User: The target is an endonuclease from Gammaproteobacteria, possibly a single domain of it: MPAGYWSVYIILASDNSLYTGITTDIVRRWQQHCGAAGGARFFRGRKPKQLVYLEDADNRSSASRREAAIKKLTRKQKLILLSSSENRSHLWADKLLPAP

The starting nanobody, numbered sequentially along its chain, is: QVQLVESGGGLVQAGGSLRLSCTASGRTSGIDLMAWFRQAPGKERDRVSAINWSLDFTWYHDSVKGRFTISRDNAKNTVYLQMNSLKPEDTAVYYCAAASRAFFPPEEYYAYWGQGTQVTVSS

This is the structural model for those sequences.
Amino acid sequence: MPAGYWSVYIILASDNSLYTGITTDIVRRWQQHCGAAGGARFFRGRKPKQLVYLEDADNRSSASRREAAIKKLTRKQKLILLSSSENRSHLWADKLLPAP
Amino acid sequence: QVQLVESGGGLVQAGGSLRLSCTASGRTSGIDLMAWFRQAPGKERDRVSAINWSLDFTWYHDSVKGRFTISRDNAKNTVYLQMNSLKPEDTAVYYCAAASRAFFPPEEYYAYWGQGTQVTVSS
């Protein structure tokens, strides 16, 4: 992911719940969620298990609108979204390992 | 480290049914995604169906939706593809494949492949 580009992402947590967010740096954001300072409250008592969705967004505004739209989806609809050809999460599999 | 063995292929008349099996052995603890691919002579290999049992997720290519059903037997480390209402267009070598630490990656991210089983549907 180029620096300065926004991403919309979904993380599968250790309890199999799904977390939707946006970032300009998915590696940094993953580390924050795993226990570095600044992780989301969602990950208190849950650990990031796997990045399951990532798509590009042009800017913060479009990323935020997309994030909100994804958060309104049911779990079934989110899982269908994960099968989209636009999903680039696999490019990050080697860099985003679950916390011990 | 993981071996995949397909079975259940064969010759069947159009409208008939077959059930393919894919049994995984070896170090399977990190595997939660298996898929069926098929390749007809001279064609690109295409994903037909996939199952991710950590997410209770199944997927079907539009050309087989409603006719094929993917399922898993946890105790046997076996994934099945029930193929009903078969058409001559379904004729292909069918491969099972597995990936670790991936939800629904492109084909090149599947690390483990079976040798394939031939399915031939006569008109």

Reply: Every structure and effect on binding described here comes from computation, not from an experiment.

User: What does p.Trp53Ser/p.Arg101Lys do to the nanobody?

Reply: The pair is computed to be favorable and becomes the baseline. In CDR3, Lys101 keeps the arginine's backbone hydrogen bond to target Gln50 but gives up its contacts with target Leu96 and Leu97. Position 53 in CDR2 has no consistent contact either way, so the contacts leave the gain unexplained.

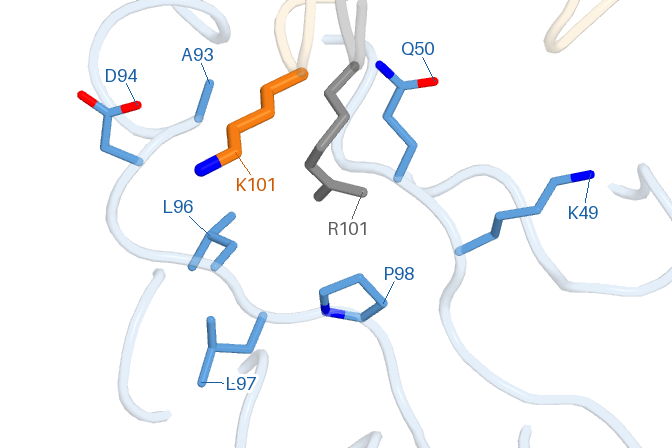
Here p.Arg101Lys is shown with target Gln50, Asp94, Leu96 and Leu97, the old side chain gray, the new one orange and target residues blue. Throughout, dashed lines are the polar contacts of just the one model drawn; only those that persist from model to model count as bonds in the text.

User: What about p.Ser54Thr/p.Phe103Leu/p.Pro106Asp?

Reply: This candidate is computed to be strongly unfavorable, with no reliable binding pose. In the baseline, Ser54 only grazes the target, Phe103 rests against target Gln50, Val52 and Leu82, and Pro106 against target His90. Disturbing two CDR3 contacts together may unsettle the loop.

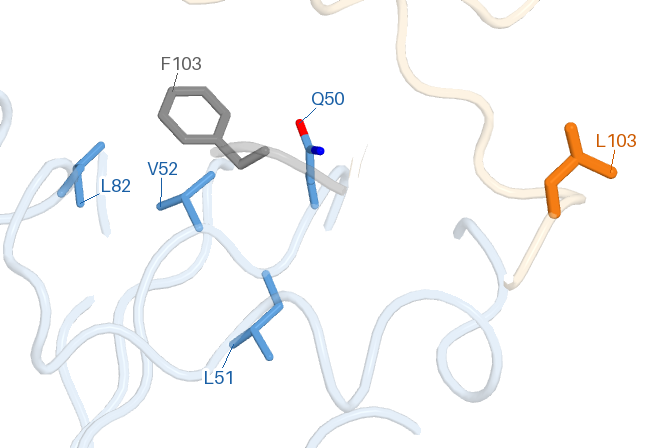
The p.Phe103Leu mutation is overlaid on the baseline pose beside target Gln50, Val52 and Leu82.

User: And p.Ser100Arg?

Reply: It is computed to be unfavorable. Neither side chain at this CDR3 position touches the target consistently, so any cost is presumably indirect.

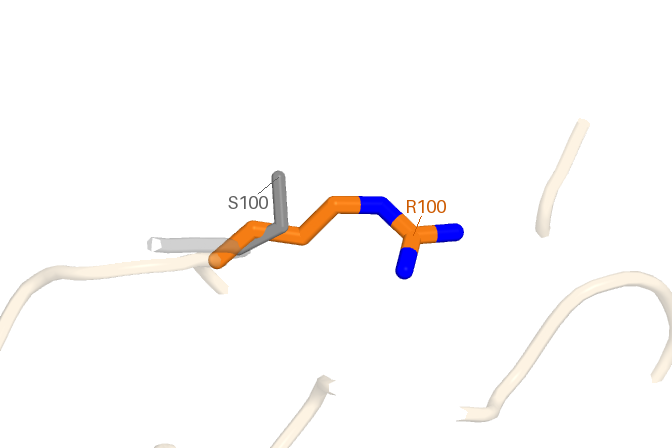
The p.Ser100Arg site has no target residue close enough to draw.

User: How does p.Ala102Leu/p.Tyr109Gln fare?

Reply: Together they are computed to be very unfavorable, and no dependable pose emerges. Ala102 and Tyr109 both lie against target His90 in the baseline. Enlarging one while shrinking the other may spoil that fit, though their effects cannot be separated here.

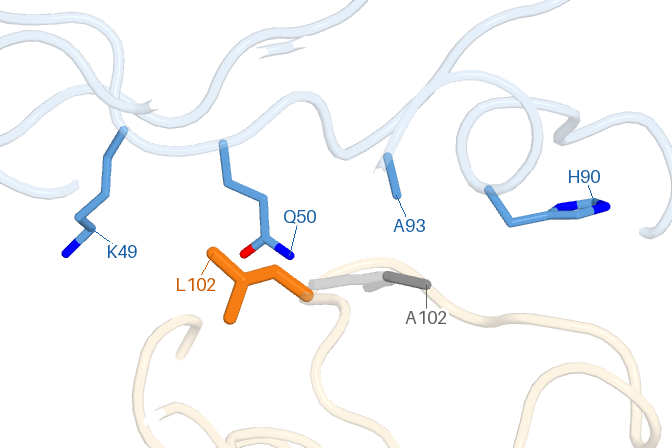
The p.Ala102Leu mutation is overlaid on the baseline pose near target Gln50, His90 and Ala93.

User: What happens with p.Ser54Thr/p.Leu55Lys/p.Tyr109Arg?

Reply: The combination is computed to be unfavorable, and the nanobody docks differently. Arg109 forms a salt bridge with target Glu86 in place of the tyrosine's contact with target His90. In CDR2, Thr54 holds no contact, and Lys55 loses the leucine's packing against target Leu12 and Leu79. A charge probably suits that hydrophobic patch poorly.

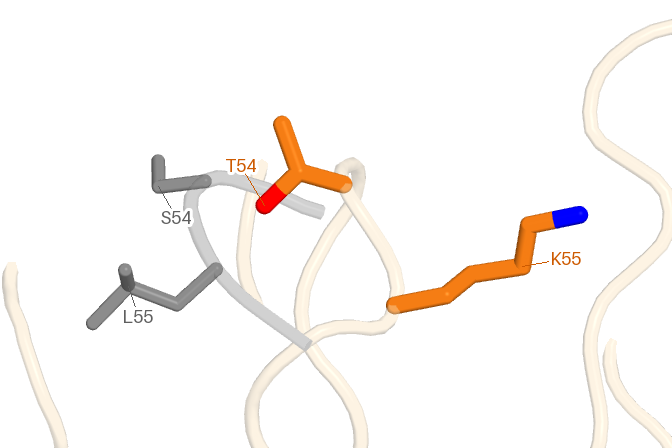
For p.Leu55Lys and p.Ser54Thr, the old binder is overlaid on the new pose, with no target residue close enough to draw.

User: What does p.Phe103Leu do alone?

Reply: By itself it is computed to be strongly unfavorable. The ring sits against target Gln50, Val52 and Leu82, whereas leucine yields no trustworthy pose. In this baseline, the smaller side chain may be too little to hold the loop in place.

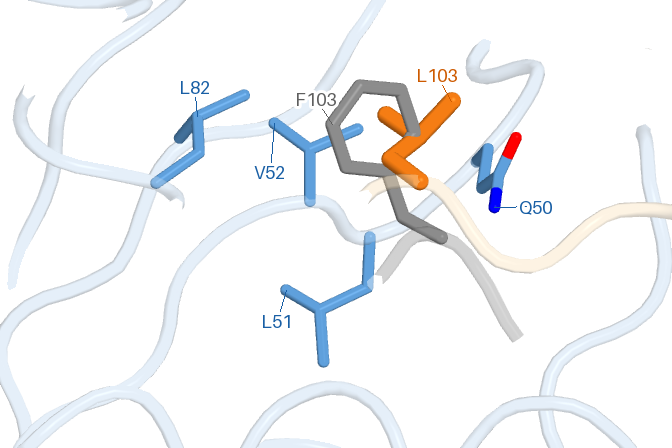
The p.Phe103Leu mutation appears with target Gln50, Leu51, Val52 and Leu82.

User: And p.Asp56Gly/p.Phe104Trp?

Reply: The effect is computed to be unfavorable. Position 56 just brushes target Leu79 either way. Trp104 keeps the packing against target Ser83 and adds a hydrogen bond to its backbone, while the backbone of nanobody Ser54 bonds to target Asn16. However, nanobody Trp59 loses touch with target Ser83, and that loss, or a more flexible CDR2, may outweigh the new bonds.

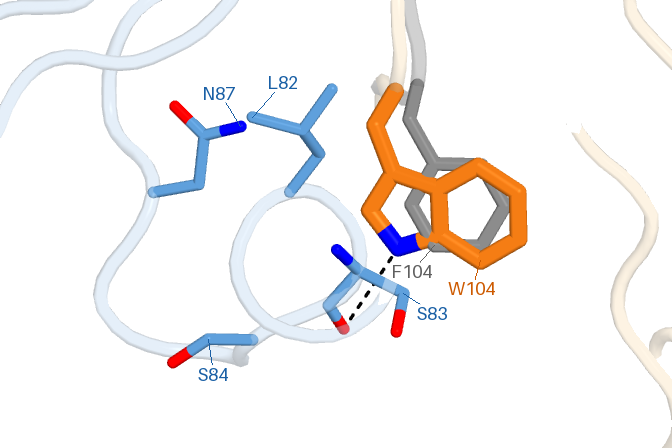
The p.Phe104Trp mutation is shown beside target Leu82, Ser83, Ser84 and Asn87.

User: What about p.Ala102Leu by itself?

Reply: That mutation is computed to be unfavorable. Leucine retains alanine's contact with target His90 and reaches target Ala93, but nanobody Trp59 comes away from target Ser83. The added bulk may disturb the fit elsewhere.

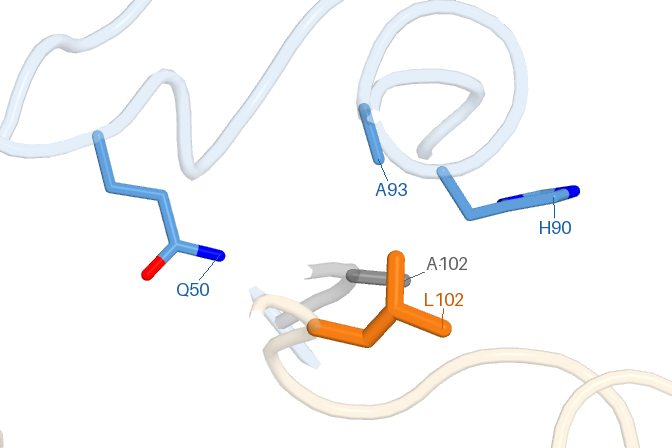
The p.Ala102Leu mutation appears with target Gln50, His90 and Ala93.

User: How does p.Asn52Ile/p.Phe103Leu/p.Tyr109Gln compare?

Reply: This trio is computed to be favorable and is the new baseline. The pose shifts, and Leu103 settles against hydrophobic target Leu12, Val52 and Leu82. Gln109 keeps tyrosine's packing against target His90 and adds a hydrogen bond to it. Ile52, like the asparagine, makes no lasting contact.

Elsewhere, framework Arg47 bonds to target Ser83, nanobody Leu55 trades target Leu12 for Asn16, and nanobody Phe57 reaches target Lys76. The nanobody's Trp59 and Pro105 leave target Ser83 and His90, respectively. Since p.Phe103Leu alone is computed to be strongly unfavorable, it apparently depends on one or both companions.

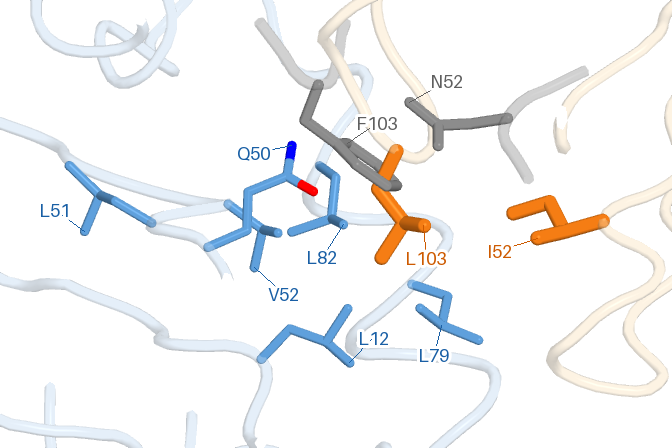
The p.Phe103Leu and p.Asn52Ile mutations are shown with target Leu12, Val52, Leu79 and Leu82.

User: What follows from p.Lys101Leu/p.Leu103Ile/p.Pro105Thr?

Reply: These mutations are computed to be highly unfavorable, leaving no credible pose. In the baseline, Lys101 forms a salt bridge with target Asp94, which leucine cannot do. Isoleucine changes the shape facing the target's hydrophobic patch, and although Pro105 hardly meets the target, replacing it could loosen CDR3.

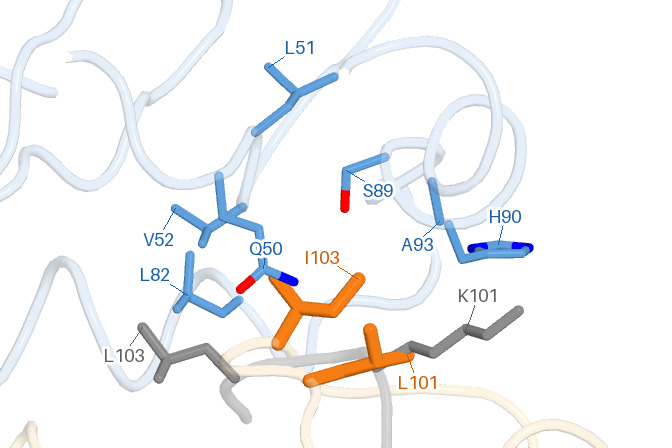
The p.Leu103Ile and p.Lys101Leu mutations appear with target Gln50, Val52, Leu82 and Ala93.

User: And p.Phe57Trp/p.Gln109Thr?

Reply: The pair is computed to be strongly unfavorable, again without a reliable pose. Tryptophan may be too large where Phe57 lies against target Lys76 and Leu79, and threonine may be too short to keep glutamine's hydrogen bond to target His90.

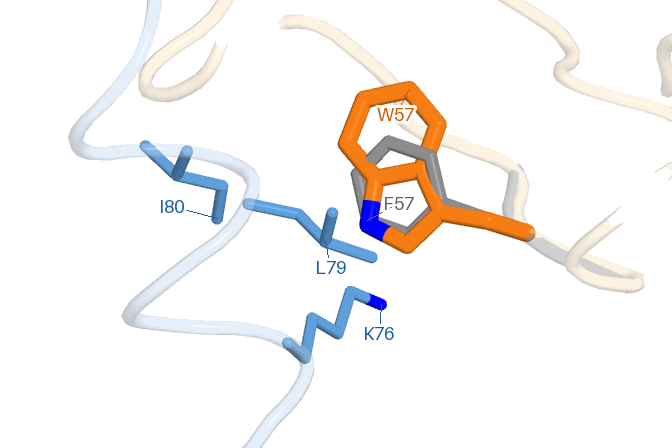
The p.Phe57Trp mutation is overlaid on the baseline pose beside target Lys76, Leu79 and Ile80.

User: What does p.Ala102Leu do on this baseline?

Reply: Here it is computed to be very unfavorable. Alanine only skims target Gln50, while leucine presses against target His90, and nanobody Phe57 gains target Ile80. But nanobody Phe104 loses its packing against target Ile80 and its backbone bond with target Ser83, and nanobody Pro106 also leaves that serine. The bulk seems to pry CDR3 off the helix.

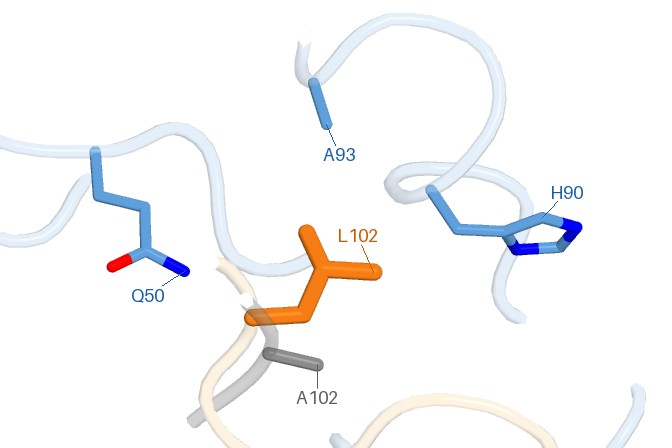
The p.Ala102Leu mutation is drawn beside target Gln50, His90 and Ala93.

User: How about p.Leu33Gly?

Reply: It is computed to be favorable, so it joins the baseline. This CDR1 position has no stable target contact before or after. Yet CDR2 engages further: the Ser54 backbone bonds to target Asn16, Leu55 regains target Leu12, and Phe57 reaches target Ile80. Nanobody Phe104 does lose target Leu82. Removing the side chain may give neighboring loops room to settle.

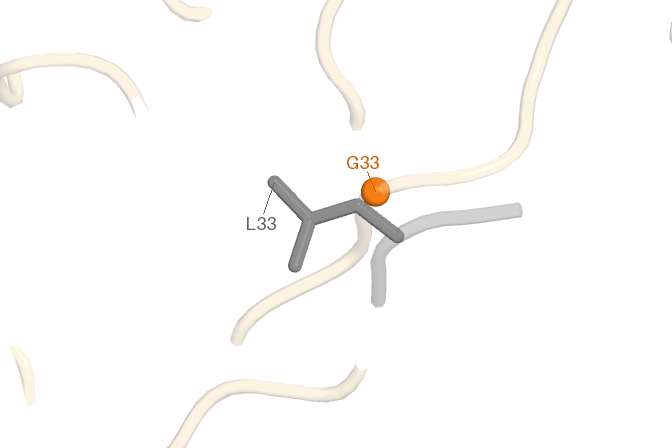
The p.Leu33Gly site has no target residue near enough to draw.

User: What does p.Lys101Leu/p.Phe104Tyr/p.Pro106Tyr do?

Reply: The result is computed to be strongly unfavorable, with a shifted pose. Leu101 loses lysine's bonds to target Gln50 and Asp94. Tyr104 leaves target Ile80 and Ser83 to hydrogen-bond with target Ser89 and the Leu51 backbone, while position 106 moves from target Ser83 to His90. The backbone of nanobody Leu103 picks up target Ser83, but CDR2 loses contacts with target Lys76 and Ile80. The new bonds apparently cannot replace that grip.

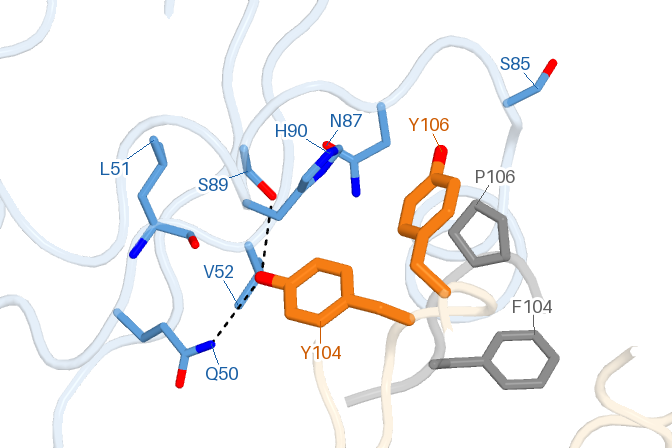
The p.Phe104Tyr and p.Pro106Tyr mutations appear with target Leu51, Ser89 and His90.

User: And p.Ser100Arg on this baseline?

Reply: This time it is computed to be roughly neutral, and the baseline stands. Neither residue makes a sustained target contact, so arginine's charge has no evident partner there.

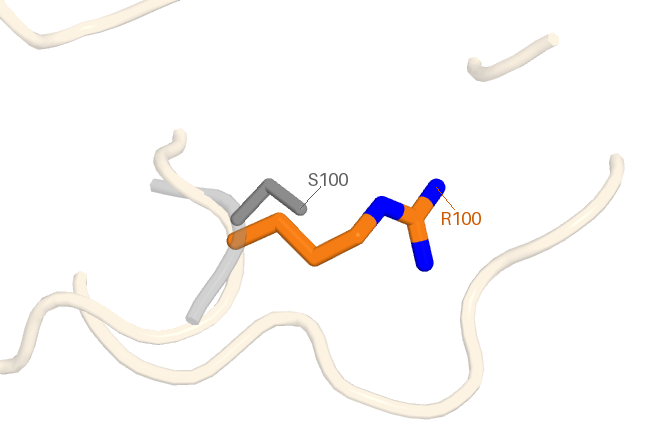
The p.Ser100Arg mutation is shown with no target residue in drawing range.

User: How does p.Phe104Trp/p.Pro106Asp fare?

Reply: This candidate is computed to be highly unfavorable, and no convincing pose is found. In the baseline, Phe104 lies against target Ile80 and Ser83, bonding backbone to backbone with the serine, which Pro106 also touches. A larger ring and a charge replacing rigid proline could each disrupt that close fit.

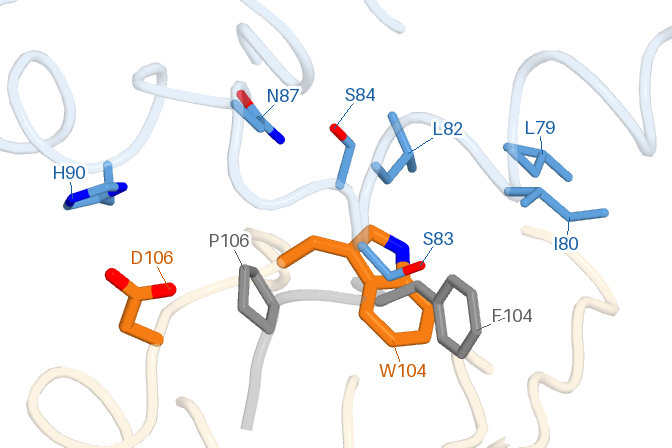
The p.Phe104Trp and p.Pro106Asp mutations appear with target Ile80, Leu82, Ser83 and Ser84.

User: What about p.Leu55Ile/p.Leu103Ile/p.Pro106Gln?

Reply: The three together are computed to be very unfavorable. Ile103 adds target Leu12 and Gln50 to leucine's contacts, and Gln106 stays on target Ser83 while bonding to the backbones of target Ser84 and Asn87. However, Ile55 loses target Leu12, nanobody Phe57 loses target Ile80, and nanobody Thr58 loses its backbone bond to target Lys76. The CDR3 gains may come at the expense of CDR2.

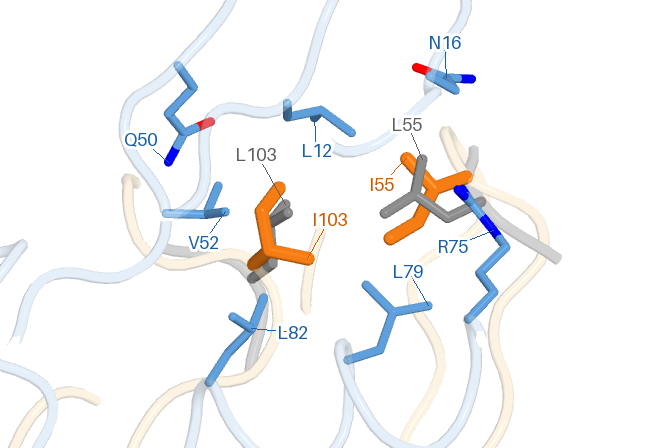
The p.Leu103Ile and p.Leu55Ile mutations are shown with target Leu12, Asn16, Val52, Leu79 and Leu82.

User: Which design comes out best?

Reply: The baseline carrying p.Leu33Gly/p.Asn52Ile/p.Trp53Ser/p.Arg101Lys/p.Phe103Leu/p.Tyr109Gln is computed to be far more favorable than the start, with a confidently predicted interface. Its sequence is: QVQLVESGGGLVQAGGSLRLSCTASGRTSGIDGMAWFRQAPGKERDRVSAIISSLDFTWYHDSVKGRFTISRDNAKNTVYLQMNSLKPEDTAVYYCAAASKALFPPEEQYAYWGQGTQVTVSS

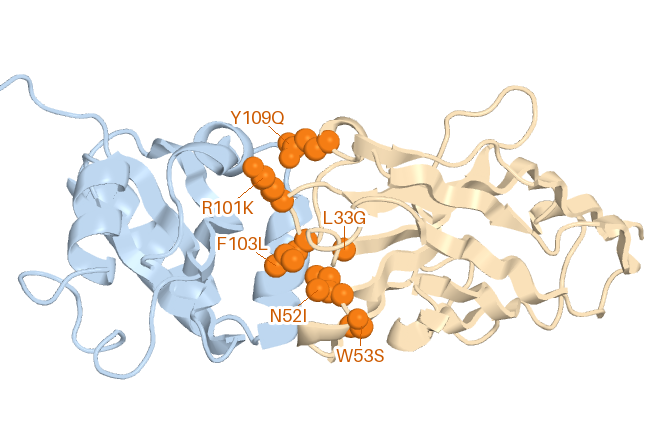
The whole final complex has the target in pale blue, the nanobody in pale orange and side chains differing from the start as orange spheres.

User: What does this target want from a binder?

Reply: The predictions favor hydrophobic coverage of the target helix around Lys76 to Ser83 and the adjoining strands. Nanobody Leu55 covers target Leu12 and Leu79, the aromatic Phe57, Trp59 and Phe104 gather on target Ile80, and Leu103 meets target Val52 and Leu82, though leucine there is favored only in combination.

Polar contacts surround this core. Positively charged nanobody Lys101 pairs with target Asp94, Gln109 bonds to target His90, and Arg47 to target Ser83. The backbones of nanobody Ser54, Thr58 and Lys101 bond to target Asn16, Lys76 and Gln50, respectively, and those of Phe104 and Pro105 to target Ser83.

The predictions also favor small residues at nanobody positions 33 and 102, with leucine at 102 the clearest thing to avoid. On weaker evidence, from combined mutations only, they disfavor a charge at 55, larger rings at 57 or 104, leucine at 101, isoleucine at 103 and replacing Pro106. New contacts tend not to pay when existing ones along the helix are lost.